Scientist: The target is a RusA family crossover junction endodeoxyribonuclease: MRFTIPGDPRTKKNSSQILRNRRTGKPFVAPSKAYAQYQRDCGWHLKSLFIDEPVNLKCTYYMRTRRKVDLTNLNSAICDVLVHHKVIKDDDSKIIVAMDGSRVRYDKENPRVEIEITRIED

The starting binder is an 87-residue minibinder: SERRRLERTERILREQAKIIAKRERKLAALQRELRRLERSGGGGDARRRIAYLRRLVVPGKKNIREAKEHYLRRRARFERAKAAYEQ

Where do they meet?

Colleague: Two binder helices cover a target helix bearing D41, G43, W44 and H45, and the following loop, L46 to D52. The binder's first helix touches target W44, S48 and F50, while its second runs from target D41 to L49. All the structures are predictions, and every verdict on binding is computed from them, with nothing measured. Each mutant is compared with the parent, the best design so far.

Scientist: Does R23→E, in the binder's first helix, cost us anything in binding?

Colleague: Yes, predicted binding weakens. The arginine lies against target G43 and W44 and hydrogen-bonds to the G43 backbone. Glutamate bonds to target S48 instead, and the pose shifts. Despite some new contacts, binder I12 leaves target F50 and binder L27 leaves target W44, which may explain the loss.

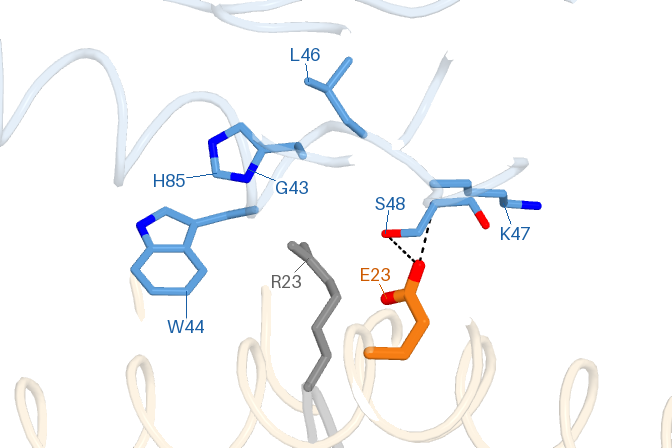
R23→E near target G43, W44 and S48, with the old side chain gray, the new one orange and target residues blue. Here and below, any dashes link polar atoms that lie close in one sampled model; the text counts only contacts that most of the models share.

Scientist: Up, down, or flat: binding after K26→W, in the same helix?

Colleague: Down, in the prediction. The lysine rests on target W44, and tryptophan reaches both W44 and R40. However, binder Q16 and I19 lose target S48, and binder E66 stops packing against target K47. The bulky ring may unsettle the fit along the loop.

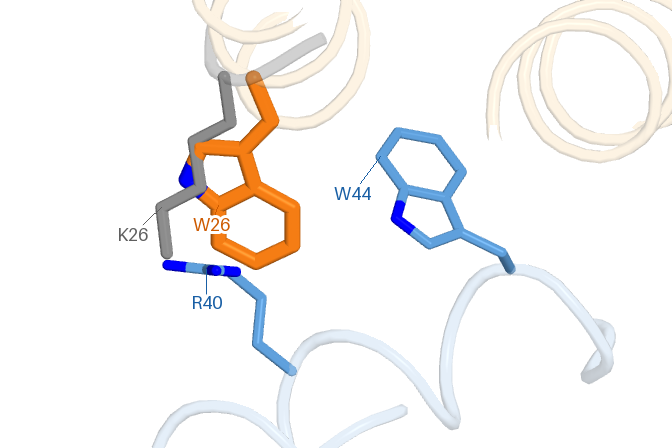
K26→W near target R40 and W44, with the old binder laid onto the new pose.

Scientist: Tell me whether Q16→F affects how the binder binds.

Colleague: It seems to: modelled binding weakens sharply. This first-helix glutamine packs against target F50 and hydrogen-bonds to the S48 backbone. Phenylalanine touches target S48, L49 and F50 but cannot make that bond. A new salt bridge from binder R74 to target D52 evidently doesn't compensate.

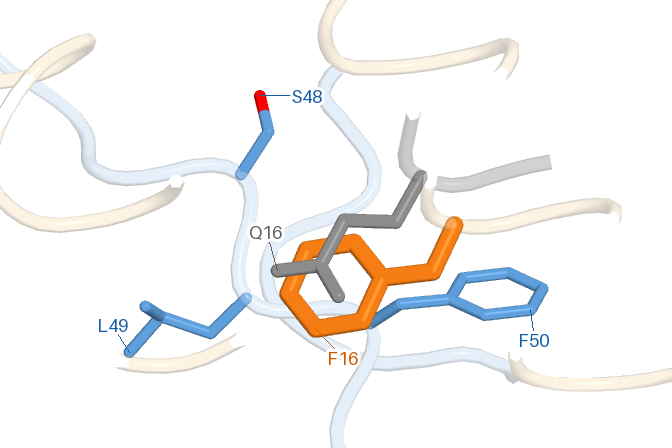
Q16→F beside target S48, L49 and F50.

Scientist: Say what N63→Y, in the second helix, does to the interaction.

Colleague: It is predicted to loosen it greatly. The asparagine sits against target H45 and K47 and hydrogen-bonds to the W44 backbone. With tyrosine, no reliable binding arrangement emerges, perhaps because the ring is too large to sit so near the target's main chain.

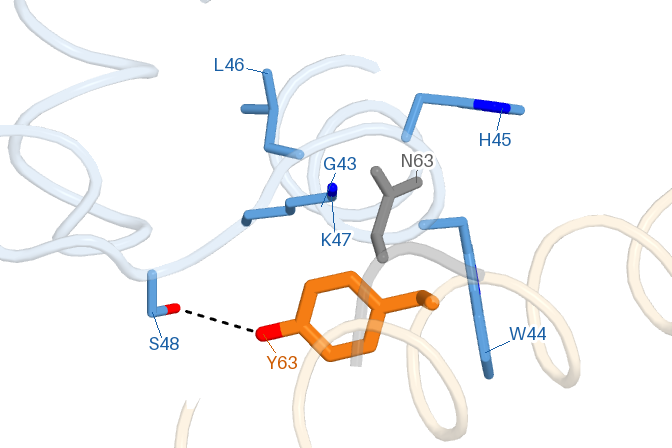
N63→Y with target W44, H45 and K47.

Scientist: Should N63→F go into the affinity-maturation round?

Colleague: No, it badly undermines predicted binding, and again the placement is uncertain. Phenylalanine is nearly as bulky as tyrosine and has no polar group to replace the bond to target W44.

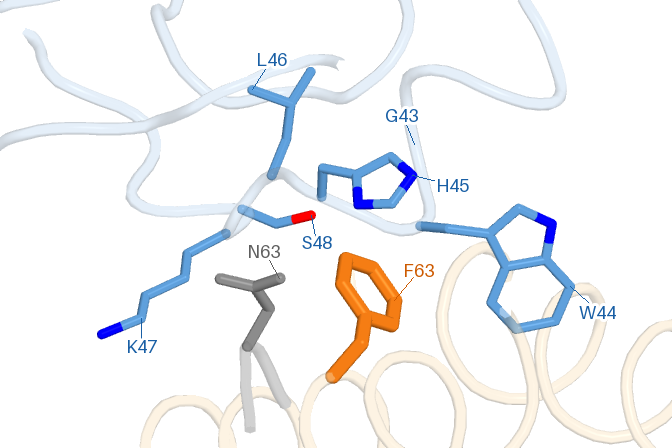
N63→F with target W44, H45 and K47.

Scientist: Is H70→S tolerated without loss of affinity?

Colleague: No, computed affinity drops. This second-helix histidine leans on target L49, whereas serine keeps no consistent contact. It is probably too short to cover the leucine.

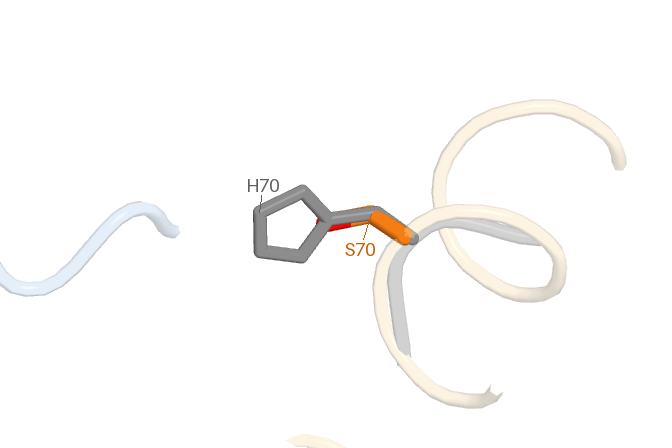
H70→S, with the old binder laid onto the new pose and no target residue near enough to draw.

Scientist: Does K26→L cost us any binding?

Colleague: Yes, some modelled binding is lost. Leucine touches target W44 just as lysine does, and binder R23 even gains hydrogen bonds to target S48 and H85. The contacts don't explain this loss.

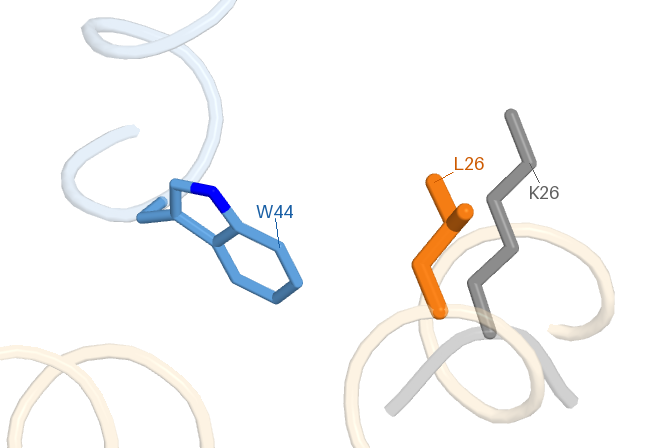
K26→L beside target W44.

Scientist: Is binding up, down, or flat after N63→D?

Colleague: Far down, by prediction, with no dependable placement on the target. Aspartate is about the size of asparagine, so bulk cannot be the whole story here. It lacks the amide's hydrogen-bond donor, and its negative charge would probably face the backbone carbonyl of target W44.

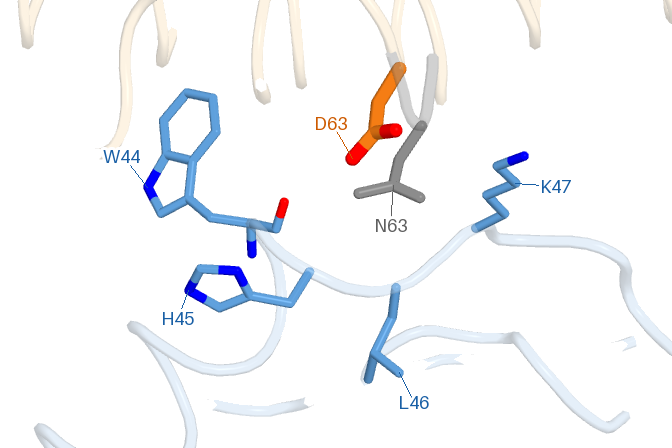
N63→D among target W44, H45, L46 and K47.

Scientist: Tell me whether R74→Y changes binding.

Colleague: It appears to: predicted binding weakens. From the second helix, the arginine hydrogen-bonds to the backbone of target L49. Tyrosine finds no lasting contact, suggesting that a long, flexible donor reaches this loop better than a rigid ring.

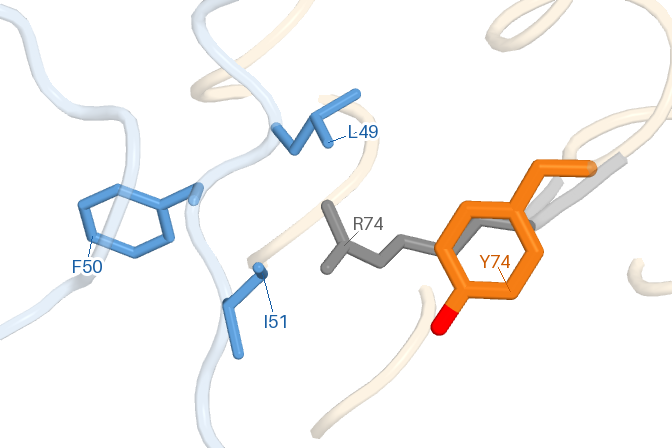
R74→Y near target L49, F50 and I51.

Scientist: What does Q16→N do to the interaction?

Colleague: It loosens it in the model. Asparagine still touches target F50, but the bond to the S48 backbone disappears, as does binder I19's contact with S48. Phenylalanine loses both too. The position seems to need an amide with glutamine's reach.

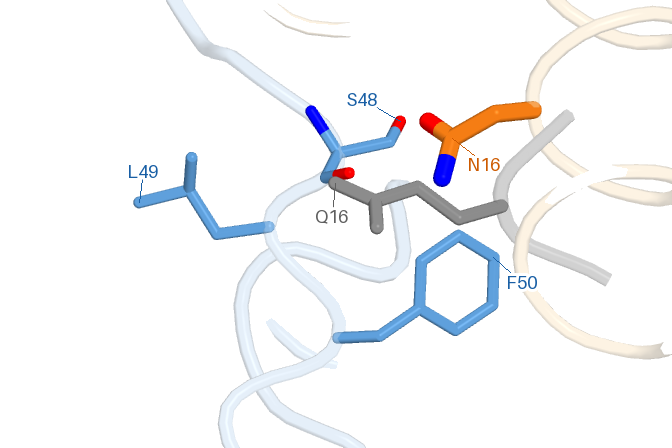
Q16→N beside target S48, L49 and F50.

Scientist: Should N63→S go forward for affinity maturation?

Colleague: No, it is expected to weaken binding, though less than the other mutations here. Serine keeps the bond to the target W44 backbone but gives up the packing against H45 and K47. Binder E15 and K26 also lose their contacts. A small donor apparently does part of asparagine's job.

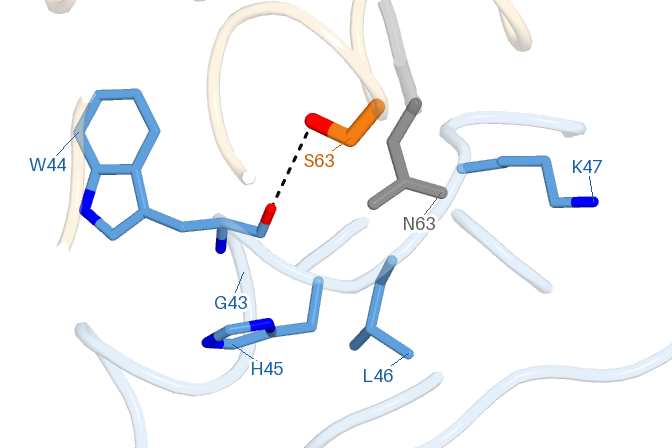
N63→S with target W44, H45 and K47.

Scientist: Is I12→A tolerated without losing affinity?

Colleague: No, predicted affinity falls steeply. The isoleucine, in the first helix, packs against target F50, and the alanine mutant has no trustworthy bound structure. A methyl group probably covers too little of that hydrophobic ring.

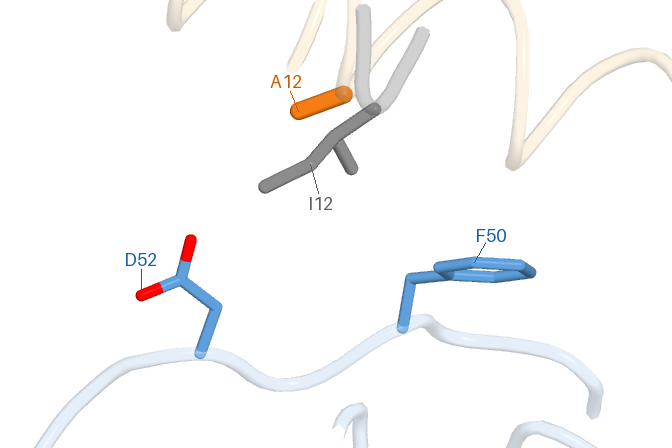
I12→A near target F50 and D52, with the mutant laid onto the parent's pose.

Scientist: Does R74→W cost us anything?

Colleague: Yes, a great deal of predicted binding. Replacing the arginine that bonds to the target L49 backbone leaves the whole placement in doubt. As with tyrosine, a stiff aromatic seems a poor substitute.

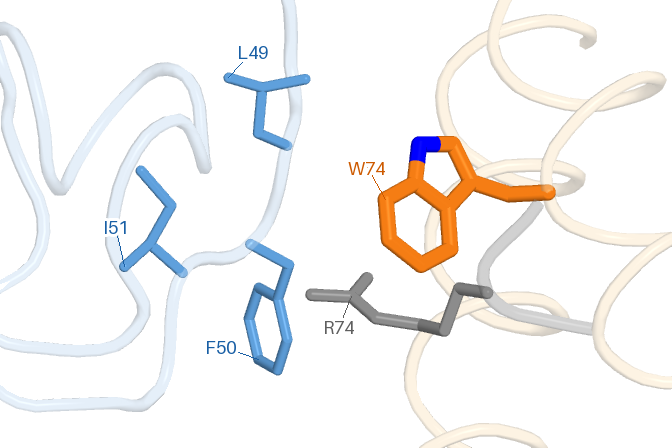
R74→W near target L49, F50 and I51.

Scientist: Up, down, or flat after R23→Q?

Colleague: Up, in the prediction, so this mutant becomes the parent. Arginine's bond to target G43 and its packing on W44 give way to a glutamine that only grazes G43, so the contacts don't explain the gain. Since glutamate fares worse, a neutral side chain may suit this spot better than either charge.

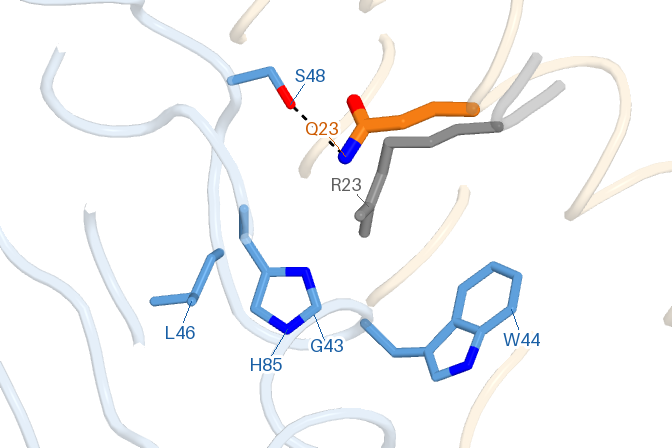
R23→Q near target G43, W44 and S48.

Scientist: Tell me whether H70→V affects binding in this new parent.

Colleague: It seems to: computed binding weakens. Valine still touches target L49, but binder R74 loses a hydrogen bond that this parent makes to the target F50 backbone. With the serine result, that suggests histidine's larger ring helps seat this end of the helix.

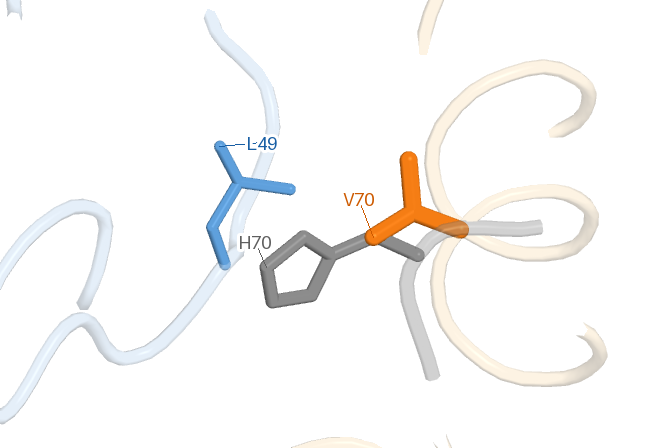
H70→V beside target L49.

Scientist: Say what N63→D does now that Q23 is present.

Colleague: It again loosens the modelled interaction greatly. In this parent, the asparagine bonds to the target W44 backbone and packs against H45, L46 and K47. Aspartate yields no convincing complex, consistent with the need for a donor.

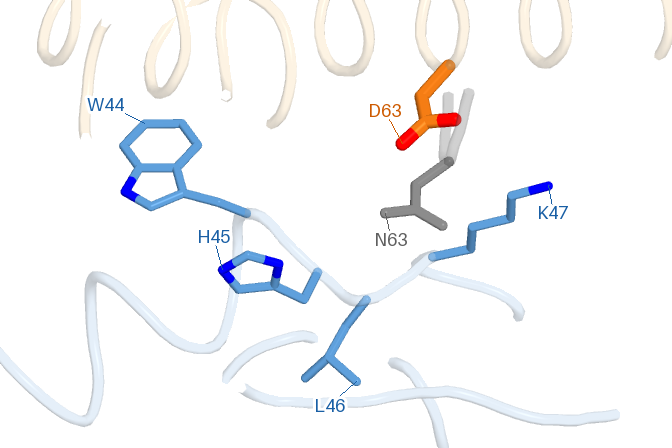
N63→D in the Q23 parent, among target W44, H45, L46 and K47.

Scientist: Should E66→K go into the maturation round?

Colleague: No, it severely undermines predicted binding. This second-helix glutamate packs against target K47 and forms a salt bridge with it. The lysine mutant cannot be placed with confidence, plausibly because attraction turns into repulsion.

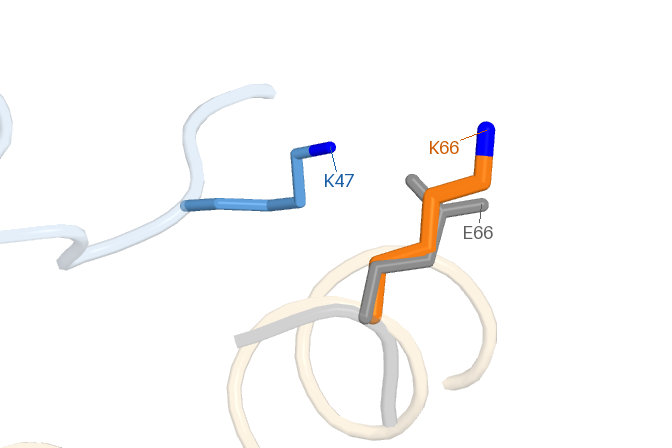
E66→K beside target K47.

Scientist: Is L27→F tolerated without loss of affinity?

Colleague: Yes, and predicted affinity even improves. Both side chains pack against target W44 from the first helix, but an aromatic ring may meet the tryptophan's broad face better. The parent now carries Q23 and F27.

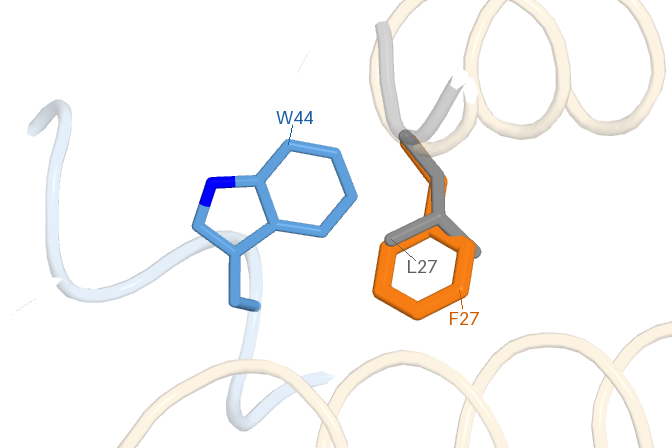
L27→F beside target W44.

Scientist: Does L56→M cost us anything in binding?

Colleague: No, it gains binding in the model and is kept. Methionine, like leucine, touches target W44 from the second helix. No new partner accounts for the gain, though its flexible, unbranched chain may fit the ring more closely.

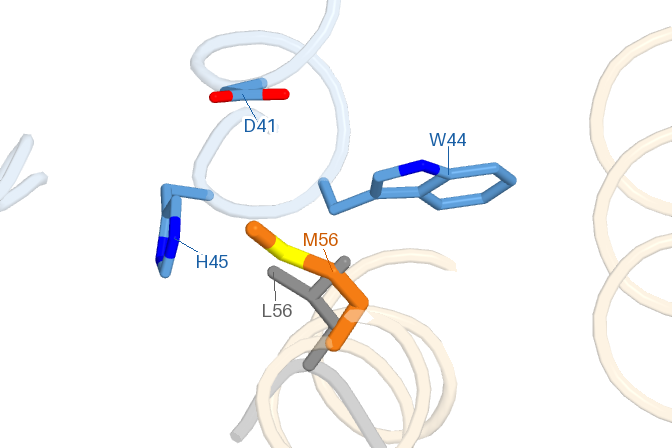
L56→M near target D41, W44 and H45.

Scientist: Which design comes out best overall?

Colleague: The one combining R23→Q, L27→F and L56→M. It is predicted to bind far better than the start, with a confidently modelled interface in which all three new side chains touch target W44. Its sequence is: SERRRLERTERILREQAKIIAKQERKFAALQRELRRLERSGGGGDARRRIAYLRRMVVPGKKNIREAKEHYLRRRARFERAKAAYEQ

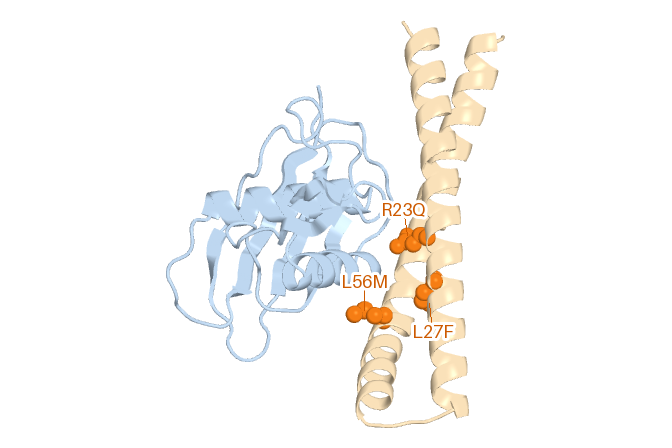
The final complex, with the target pale blue, the binder pale orange and side chains that differ from the start as orange spheres.

Scientist: So what does this target want from a binder?

Colleague: The predictions favor close cover of two aromatic residues, with well-placed hydrogen bonds to the backbone between them. Around target W44, they prefer a neutral glutamine at binder position 23, phenylalanine at 27 and methionine at 56, with lysine retained at 26. Binder L30 joins that cluster and binder Y52 bonds to target D41, though neither is varied here. Target F50 calls for a substantial hydrophobic side chain such as binder I12.

Binder Q16, N63 and R74 supply the backbone bonds, and each seems to need both a donor and the proper length. Binder E66 pairs with target K47, and binder H70 covers target L49. The predictions argue against aromatics at binder positions 16, 63 and 74, tryptophan or leucine at 26, acids at 23 and 63, a positive charge at 66, and smaller side chains at 12, 16, 63 and 70.